# Reading a Predicted Interface, One Variant at a Time

The target is an HTH LytTR-type domain-containing protein from Paucilactobacillus, possibly shown here as a single domain.

Target sequence: MKVNFHQDKSLLDNEMVVEVSANQLSQPVIDLIKTLSNDNYSSKVLPITIDDKTKMIQFKDIIAIEVLKTDLTIVTNSQIFEVKGQLKNMLSKLPIESFAQVSKSAIINLDHLQSIEAGFSGNMVAILSHQVKMGISRKYLSDLKLKLRM

Starting binder design, 65 residues: STVNFTVEATFELPVKDKNGNTVLQPVTVRITRRARADTEEERRAILEYTADLLERIIRIAKRNQ

Computed backbone of the complex, before any changes:
Amino acid sequence: MKVNFHQDKSLLDNEMVVEVSANQLSQPVIDLIKTLSNDNYSSKVLPITIDDKTKMIQFKDIIAIEVLKTDLTIVTNSQIFEVKGQLKNMLSKLPIESFAQVSKSAIINLDHLQSIEAGFSGNMVAILSHQVKMGISRKYLSDLKLKLRM
Amino acid sequence: STVNFTVEATFELPVKDKNGNTVLQPVTVRITRRARADTEEERRAILEYTADLLERIIRIAKRNQ
């Protein structure tokens, strides 16, 4: 097995390309391409470090991320992760098309967004999967609406 | 920082020639991935994860035989 490192700045953030090369298109090669095309071999993961171990969290499982000072809380479909860090650095590791900052302290996954509703005091609230709720500050609301084409 | 990772492996798959004989065809799989990572440990973990994915792809290709 030969492993090479190559930088390609034309790829989107967190994009993966799988190339299959052979001297001719044979049935085993066709079967492999079909399997890869039909199966979700997702490598779309967020690395986080907990207790000096790095864990991989699938982007699709992340519902929202909140910060209090330097304590990040990552809310997922199955569990909650707590790590140290800054929200801006976390946002930079996430696919820009799927995640949006909604306040100084919160990022939401747009694929988990169910509705935007008015809260008790007139603030707007994002309603996410599993009834997770995140307040939306006015500074971020117009950008969120534009991203959602509202 | 943002880096691209490429992992590549060449392996052989059995194919039938026009006479019905089994010959080994070289097949190369290359995975190119863009990722953001803050530390060398995170960059290593992403590379290892991607390399493990490549090995899984090879096992699937051989199992489909």
């Amino acid at each position: 097995m030969k492993v090479n490192f190559h930088q390609d700045k034309s790829l989107l953030d967190n994009e993966m390309v799988v190339e299959v090369s052979a001297n001719q298109l044979s049935q085993p090669v066709i079967d492999l391409i079909k399997t890869l095309s039909n199966d979700n071999y997702s490598s779309k993961v967020l690395p986080i470090t907990i207790d000096d171990k790095t864990k991989m969290i699938q982007f699709k499982d992340i519902i929202a991320i909140e910060v209090l000072k330097t304590d990040l809380t990552i809310v997922t479909n199955s569990q909650i992760f707590e790590v140290k860090g800054q929200l801006k650095n976390m946002l930079s590791k996430l696919p820009i098309e799927s995640f949006a900052q909604v306040s100084k302290s919160a990022i939401i996954n747009l694929d988990h967004l169910q509705s935007i509703e008015a809260g008790f005091s007139g603030n707007m609230v994002a309603i996410l999967s599993h009834q997770v709720k995140m307040g939306i500050s006015r500074k971020y609301l117009s950008d969120l609406k534009l991203k959602l084409r509202m | 920082s943002t880096v691209n990772f490429t992992v590549e492996a060449t392996f052989e798959l059995p194919v039938k020639d026009k006479n019905g004989n089994t010959v080994l065809q070289p097949v190369t799989v290359r995975i190119t991935r863009r990722a953001r990572a803050d530390t060398e440990e995170e960059r290593r973990a992403i590379l290892e994860y991607t390399a493990d994915l490549l090995e899984r792809i090879i096992r699937i290709a051989k199992r489909n035989q």

Everything said below about structure and binding comes out of a structure prediction model, and none of it has been measured in a laboratory.

## The binder's helix beside T54

What happens when E41, on the binder's helix near the target's D52 and T54, becomes a valine in the variant E41V? Predicted affinity hardly moves. The glutamate makes only slight contact with D52 and T54, and the valine keeps just a light touch on T54. With so little contact at stake, a small response is perhaps unsurprising. The starting design remains the best design so far, with E41 in place.

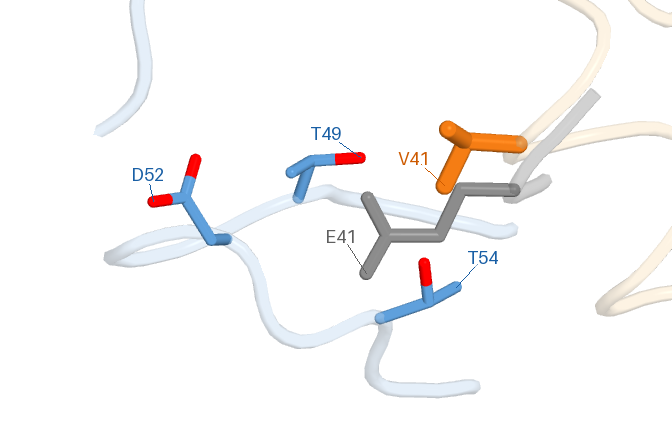
Close-up of E41V, with the old side chain in gray, the new one in orange and the target's D52, T54 and T49 in blue. These views use one predicted model apiece and draw its polar contacts as dashes; a bond that most other predictions lack is treated as absent in the text.

## The end of strand 2 and the middle of the helix

Can two mutations in different places work together? This variant pairs R36P, at the end of the binder's second strand near the target's D13 and K93, with T50Y, midway along the helix facing the target's S43. It is a better predicted binder, and both mutations are carried forward. R36 had a salt bridge with D13 and contacts with S92 and K93, while P36 keeps only K93. T50 had no steady target contact, whereas Y50 rests against M16 and V45 and hydrogen-bonds to the backbone of S43. The new tyrosine contacts may outweigh the lost salt bridge, but the two mutations are not tested apart.

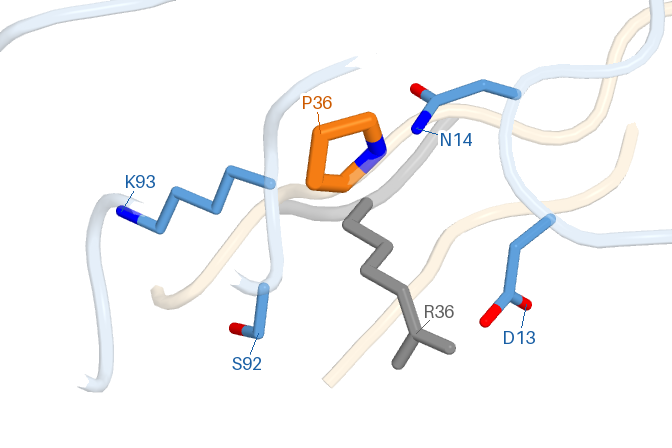
Close-up of R36P, with the target's D13, N14, S92 and K93.

Does position 50 need a tyrosine, or would a long, charged side chain do? The next variant makes Y50R together with E8N, on the binder's first strand near the target's K2, V3 and N4. It is far less likely to bind, by the model. Y50 brings the contacts just described, while E8 only brushes its neighbors. The model settles on no dependable placement for the variant, so its new contacts can't be read. Arginine would bring positive charge close to the target's K44, a possible problem, though E8N may share the blame. Y50 and E8 stay.

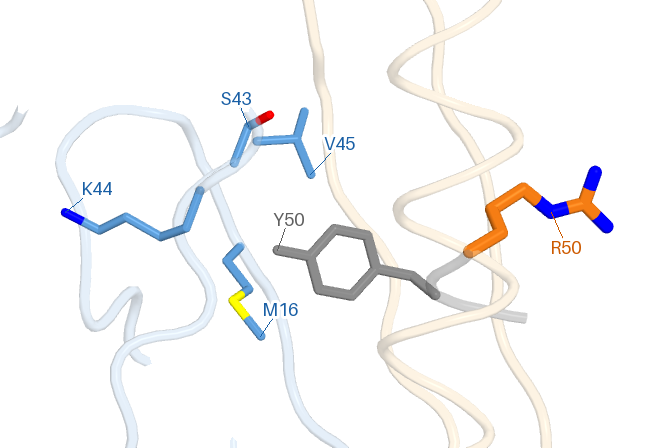
Close-up of Y50R, with the target's M16, S43, K44 and V45.

## Strand and helix surfaces

Would more greasy surface on the strands help? One variant combines E8M on strand 1 with T32L on strand 2, where the binder runs alongside the target's V17. Its predicted affinity is about level with that of the best design so far. M8 finds no steady target contact. T32 touches D8 and L11, and L32 trades these for V17 and E19, while the backbone hydrogen bond to V17 survives. One set of contacts seems to replace another without clear profit. Neither mutation is kept.

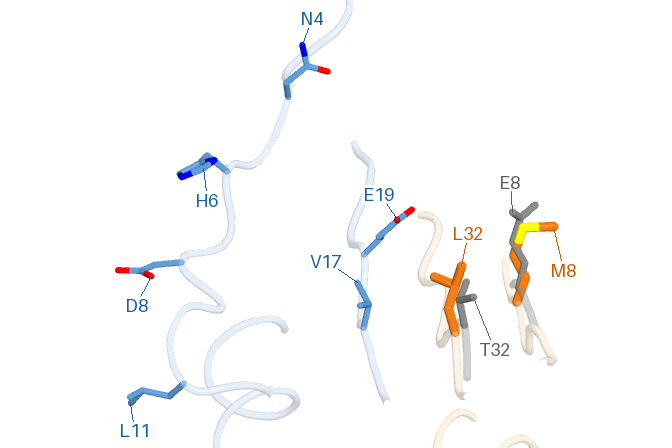
Close-up of T32L and E8M, with the target's D8, L11, V17 and E19 among the residues drawn.

Is there room for a larger side chain at A45, on the helix against the target's T54? The variant makes A45L, along with Q65N at the binder's last residue, near the target's P28. It is a much poorer predicted binder. Before the change, A45 sits against T54 and Q65 against P28. Afterwards no reliable pose emerges, so the contacts can't show what went wrong. Leucine is much bulkier than alanine, and crowding is one possible cause, but the pair leaves the responsibility shared. A45 and Q65 remain.

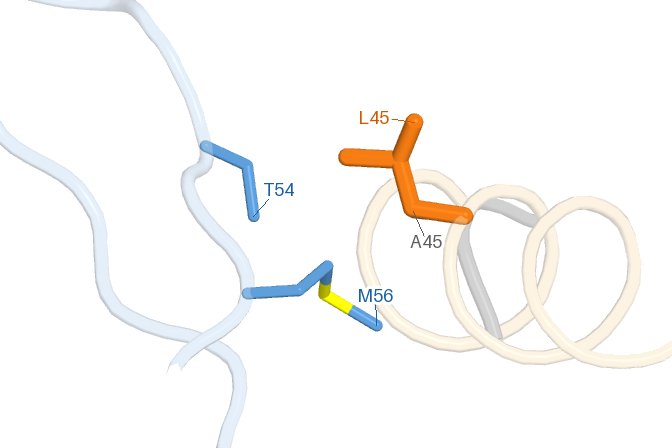
Close-up of A45L, with the target's T54 and M56.

What does a more flexible side chain do at I46, one helix position further on, facing the target's P47 and M56? The mutation I46M, made alone, leaves predicted affinity essentially unchanged. Isoleucine touches P47 and M56; methionine keeps both and adds V45. Elsewhere, the binder's V15 gains S26 and its V29 loses L36. The extra contact may simply be too small to matter by itself. I46 stays for now.

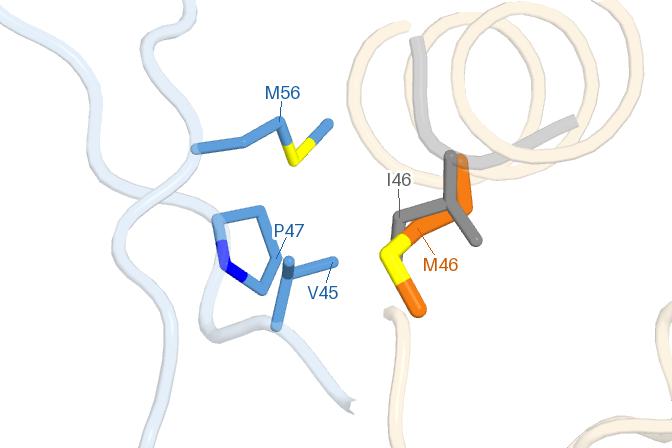
Close-up of I46M, with the target's V45, P47 and M56.

## Strand 1, strand 2 and the chain end

Can the strands take a polar ring and a branched greasy side chain together? This variant makes F11Y on strand 1, near the target's L32, and T32I on strand 2, near D8 and L11. It is less likely to bind, by the model. F11 makes only faint contact with L32, while T32 touches D8 and L11 and pairs with V17 through its backbone. The variant's pose is too uncertain to compare, so the contacts give no reason for the drop. F11 and T32 are retained.

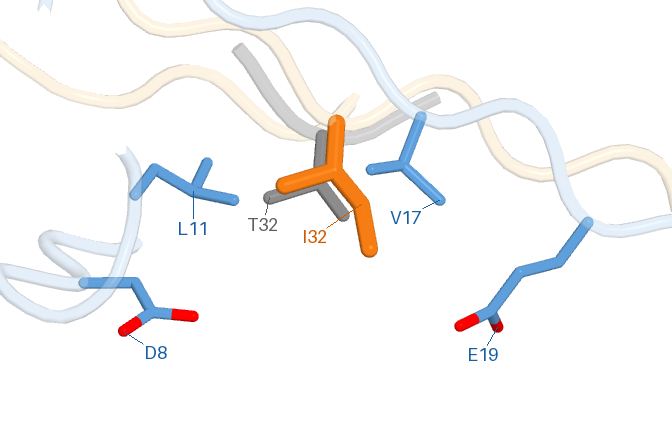
Close-up of T32I, with the target's D8, L11, V17 and E19.

Could a histidine replace P36, beside the target's K93? The variant pairs P36H with Q65L at the chain end, and its predicted affinity falls. Both new side chains keep the old contacts: H36 still meets K93, and L65 still meets P28. Further away, the binder's E42 gains a salt bridge with K93 but loses a hydrogen bond to T49, and Y50 loses V45. These mixed shifts don't clearly account for the result. P36 and Q65 are kept.

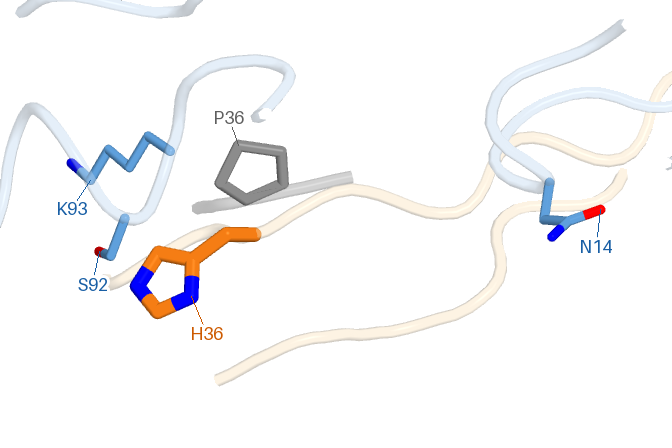
Close-up of P36H, with the target's N14, S92 and K93.

How much does Q25 matter, on strand 2 beside the target's N23, Q24 and S26? The next variant makes Q25P, with E8Q on strand 1. By the model, it is far less likely to bind. Q25 hydrogen-bonds to N23 and S26 and to the backbone of Q24. Proline's side chain can't form such bonds, which may be costly here. The variant has no trustworthy pose, however, and E8Q changes at the same time, so the cause stays open. Q25 and E8 remain.

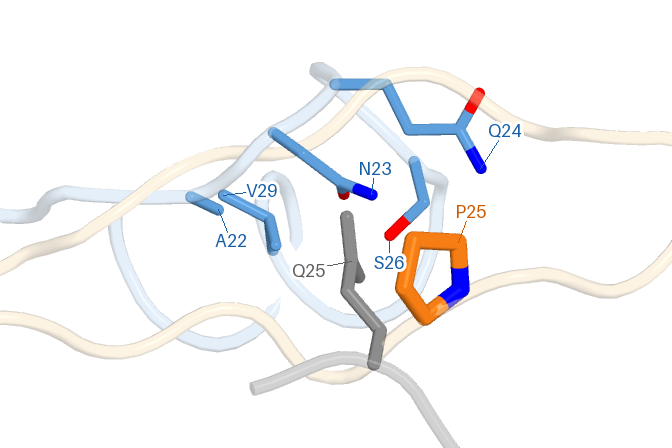
Close-up of Q25P, with the variant laid onto the earlier design's pose and the target's N23, Q24 and S26 among the residues drawn.

## The start of strand 1, beside D13 and K93

What if the small T2, near the start of the binder and the target's D13, becomes a tryptophan? T2W, made alone, is a far better predicted binder and becomes the best design so far. Threonine only grazes D13. W2 lies against D13, N14, K93, L94 and P95, and its side chain hydrogen-bonds to the backbone of S92. The large aromatic surface probably drives the gain, covering a patch that threonine is too small to reach. A few contacts are lost elsewhere, including one between the binder's E42 and T49, but they don't cancel the benefit.

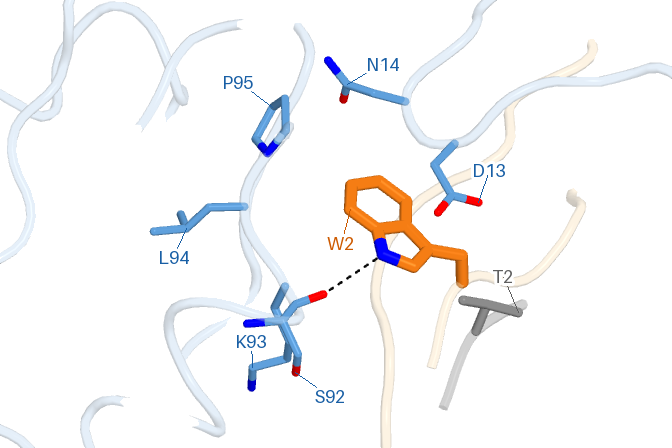
Close-up of T2W, with the target's D13, N14, S92, K93, L94 and P95.

Can new charge on strand 2 make up for losing that tryptophan? This variant restores threonine with W2T and adds T32R, facing the target's D8 and E19. Predicted affinity falls sharply. R32 looks busy: it forms salt bridges with D8 and E19, hydrogen-bonds to S10, and keeps L11 and the backbone bond to V17. T2, though, is back to grazing D13. The likeliest reading is that the lost aromatic surface outweighs the added charge pairs, although T32R isn't tested alone. W2 and T32 stay.

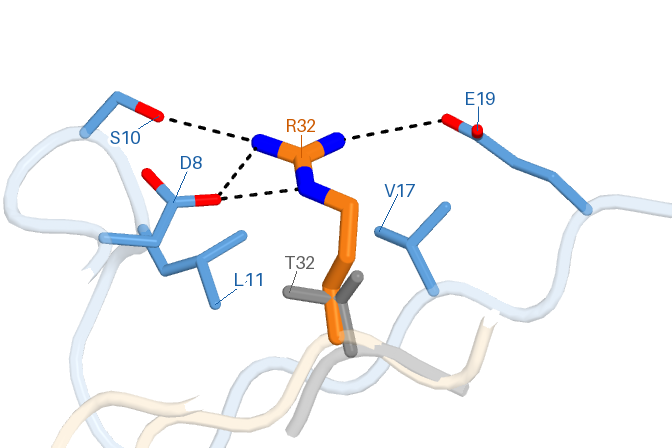
Close-up of T32R, with the target's D8, S10, L11, V17 and E19.

## The chain end and the helix

Does the binder's last residue need its contact with the target's P28? Q65R, tested by itself, makes no clear difference to predicted affinity. Glutamine rests on P28, while arginine has no steady target contact. W2 gains a hydrogen bond to D13 in the same model. The contact at P28 seems to contribute little, as might be expected at a chain end. Q65 is left in place.

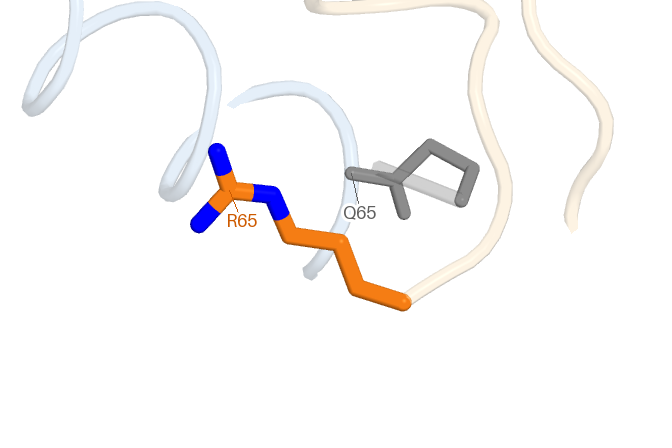
Close-up of Q65R, with the old binder laid onto the new pose and no target residue near enough to be drawn.

Are the acidic side chains at the start of the helix dispensable? E41H and E42L come together here, close to the target's T54, P47 and K93. The result is a much poorer predicted binder. E41 barely meets T54, while E42 sits against P47. No firm pose is available for the variant. Leucine gives up the negative charge that could suit the nearby K93, a plausible cost, but E41H can't be ruled out as a contributor. Both glutamates are retained.

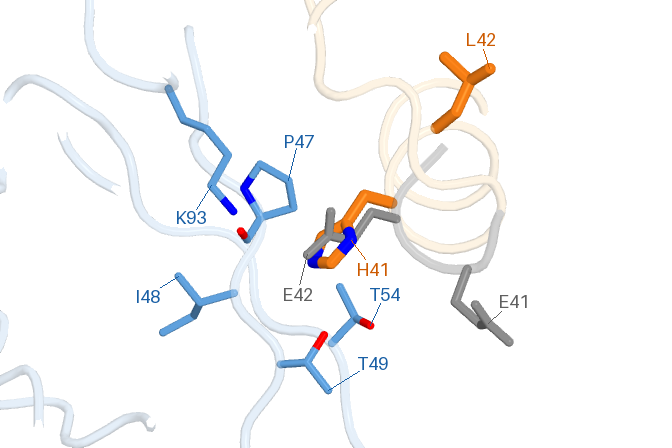
Close-up of E42L and E41H, with the variant laid onto the earlier design's pose and the target's P47, T54 and K93 among the residues drawn.

Does I46M behave differently now that W2 is present, and with a partner? The variant joins it to T28N, on strand 2 opposite the target's S21. The pair is more likely to bind, by the model, and both mutations are carried forward. N28 keeps the backbone hydrogen bond to S21 that T28 had. M46 again holds P47 and M56 and adds V45, while Y50 lets go of V45. The extra methionine contact may help, but I46M did little by itself earlier, so the share of each mutation is unknown.

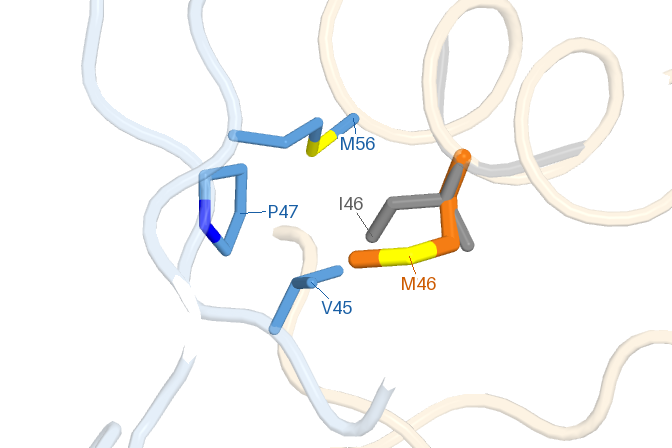
Close-up of I46M, with the target's V45, P47 and M56.

## Strand 1 and strand 2 against the target's edge

Might a positive charge suit position 2 better than an aromatic ring, with D13 so near? The variant makes W2R, plus R30H on strand 2 opposite the target's E19. It is far less likely to bind, by the model. R2 gains a salt bridge with D13 and a hydrogen bond to N14, and keeps the one to the backbone of S92. It loses its contacts with K93, L94 and P95. H30 keeps the backbone bond to E19. Lost aromatic surface is a reasonable suspect, but R30H is still in the mix. W2 and R30 stay.

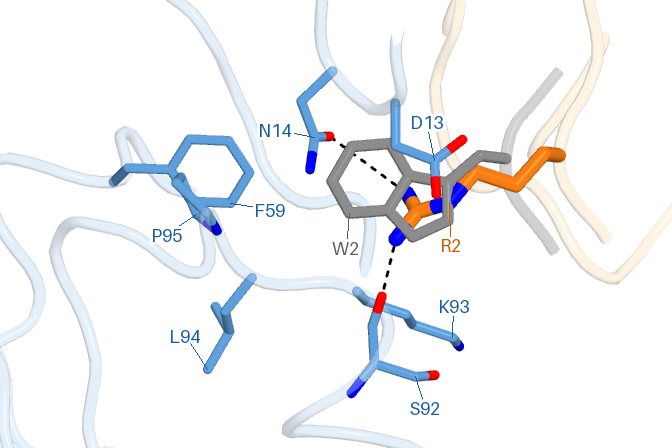
Close-up of W2R, with the target's D13, N14, K93, L94 and P95 among the residues drawn.

Can a purely greasy side chain stand in for Y50? Y50L is made here alongside N28T, which restores the earlier strand residue. The pair is a much poorer predicted binder. T28 keeps the backbone bond to S21. Y50 hydrogen-bonds to the backbone of S43, and L50 only skims M16. W2 also loses K93, L94 and the backbone of S92. Leucine has no polar group to replace tyrosine's hydrogen bond, which may matter, though N28T could contribute. Y50 and N28 are kept.

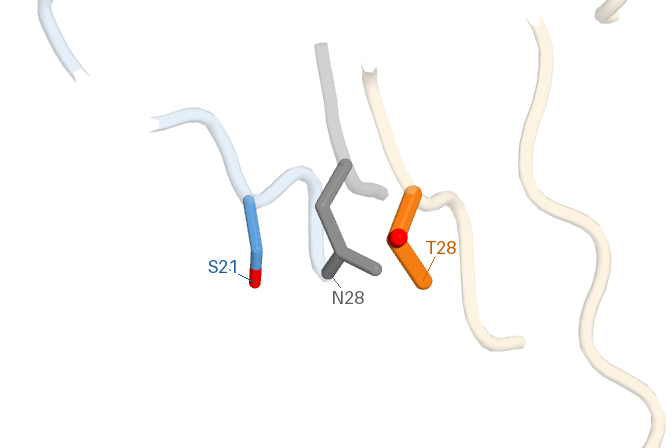
Close-up of N28T, with the target's S21.

What does W2R do with nothing else changed? Predicted affinity still falls by a large margin. R2 pairs with D13 and holds the backbone of S92, but the contacts with N14, K93, L94 and P95 are gone. The binder's R33 also loses its bonds to the backbone of N14 and E15. One charge pair apparently can't replace the broad aromatic surface. W2 remains.

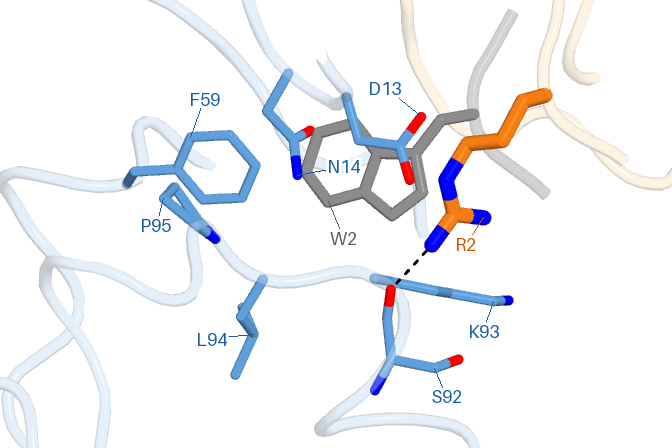
Close-up of W2R as a single mutation, with the target's D13, N14, S92, K93, L94 and P95 among the residues drawn.

Does a branched side chain at position 50 do any better, and can R30 become another positive residue? The variant makes Y50I and R30K. It is a poorer predicted binder. K30 preserves the backbone bond to E19. I50 loses the bond to the backbone of S43 and only brushes that residue, even as W2 gains D13 and F59. Like leucine, isoleucine can't make a side-chain hydrogen bond, a likely handicap, but R30K may play a part. Y50 and R30 stay.

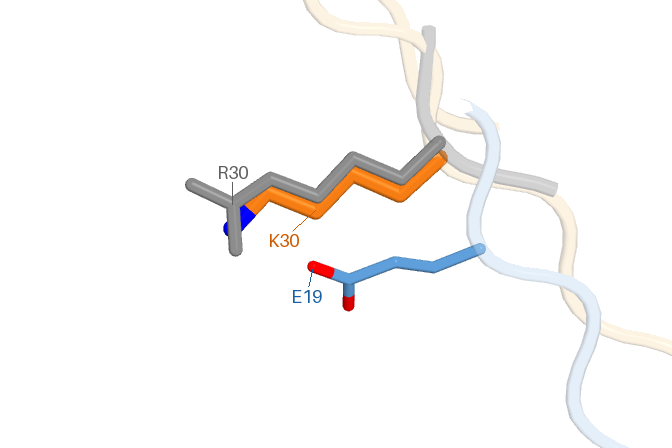
Close-up of R30K, with the target's E19.

How much work does R33 do, on strand 2 near the target's N14, E15 and K44? The variant makes R33S, with T6N on strand 1 near V3, N4 and H6. Its predicted affinity drops steeply. R33 hydrogen-bonds to N14 and to the backbone of N14 and E15, and also touches M16 and K44. S33 keeps only the backbone of E15 and M16. Serine is probably too short to cover the same ground, even though it removes a positive charge near K44. N6 has no steady contact, and its share is unclear. Neither mutation is kept.

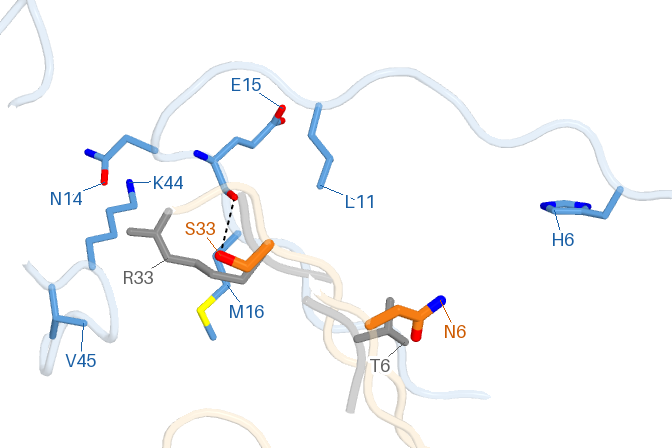
Close-up of R33S and T6N, with the target's H6, N14, E15, M16 and K44 among the residues drawn.

## The whole interface

The best design overall is the one carrying T2W, T28N, R36P, I46M and T50Y. It is a far better predicted binder than the starting design.

Best design: SWVNFTVEATFELPVKDKNGNTVLQPVNVRITRRAPADTEEERRAMLEYYADLLERIIRIAKRNQ

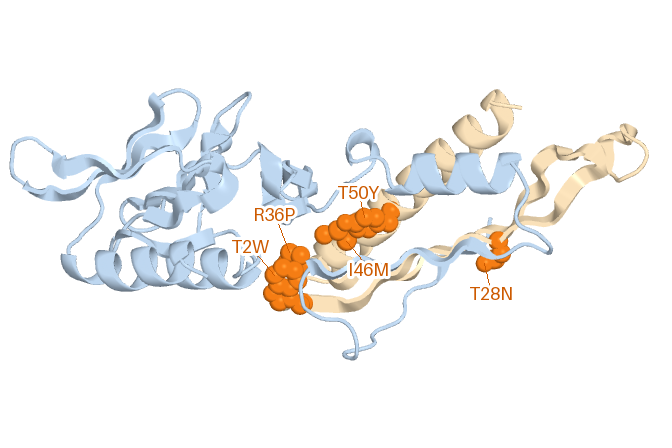
The whole complex, with the target in pale blue, the binder in pale orange and the side chains that differ from the start as orange spheres.

## What this target wants from a binder

The clearest lesson is at position 2. The predictions favor a large aromatic side chain over the target's D13, N14, K93, L94 and P95. Tryptophan helps greatly by itself, and arginine in its place costs greatly by itself, despite its salt bridge with D13.

At position 50, they favor tyrosine, which can hydrogen-bond to the backbone of S43. Arginine, leucine and isoleucine all fare worse there, though each was tested with a second mutation. At position 46, methionine reaches V45, P47 and M56, but is neutral alone and part of a gain only alongside T28N.

On strand 2, the predictions favor keeping R33 for N14 and E15, and Q25 for N23, Q24 and S26, with the caution that both were tested in pairs. T32 is best left alone: no replacement improves matters, even one that adds salt bridges. Proline at 36 is part of a gain, and histidine part of a loss. An acidic residue at 42, close to K93, also looks worth keeping.

Some places ask for little. Position 41 accepts valine, and position 65 accepts arginine, with almost no predicted change. What the predictions advise against is trading broad aromatic contact for a single charge pair, dropping the hydrogen bond at S43, or judging a mutation by its count of new contacts alone.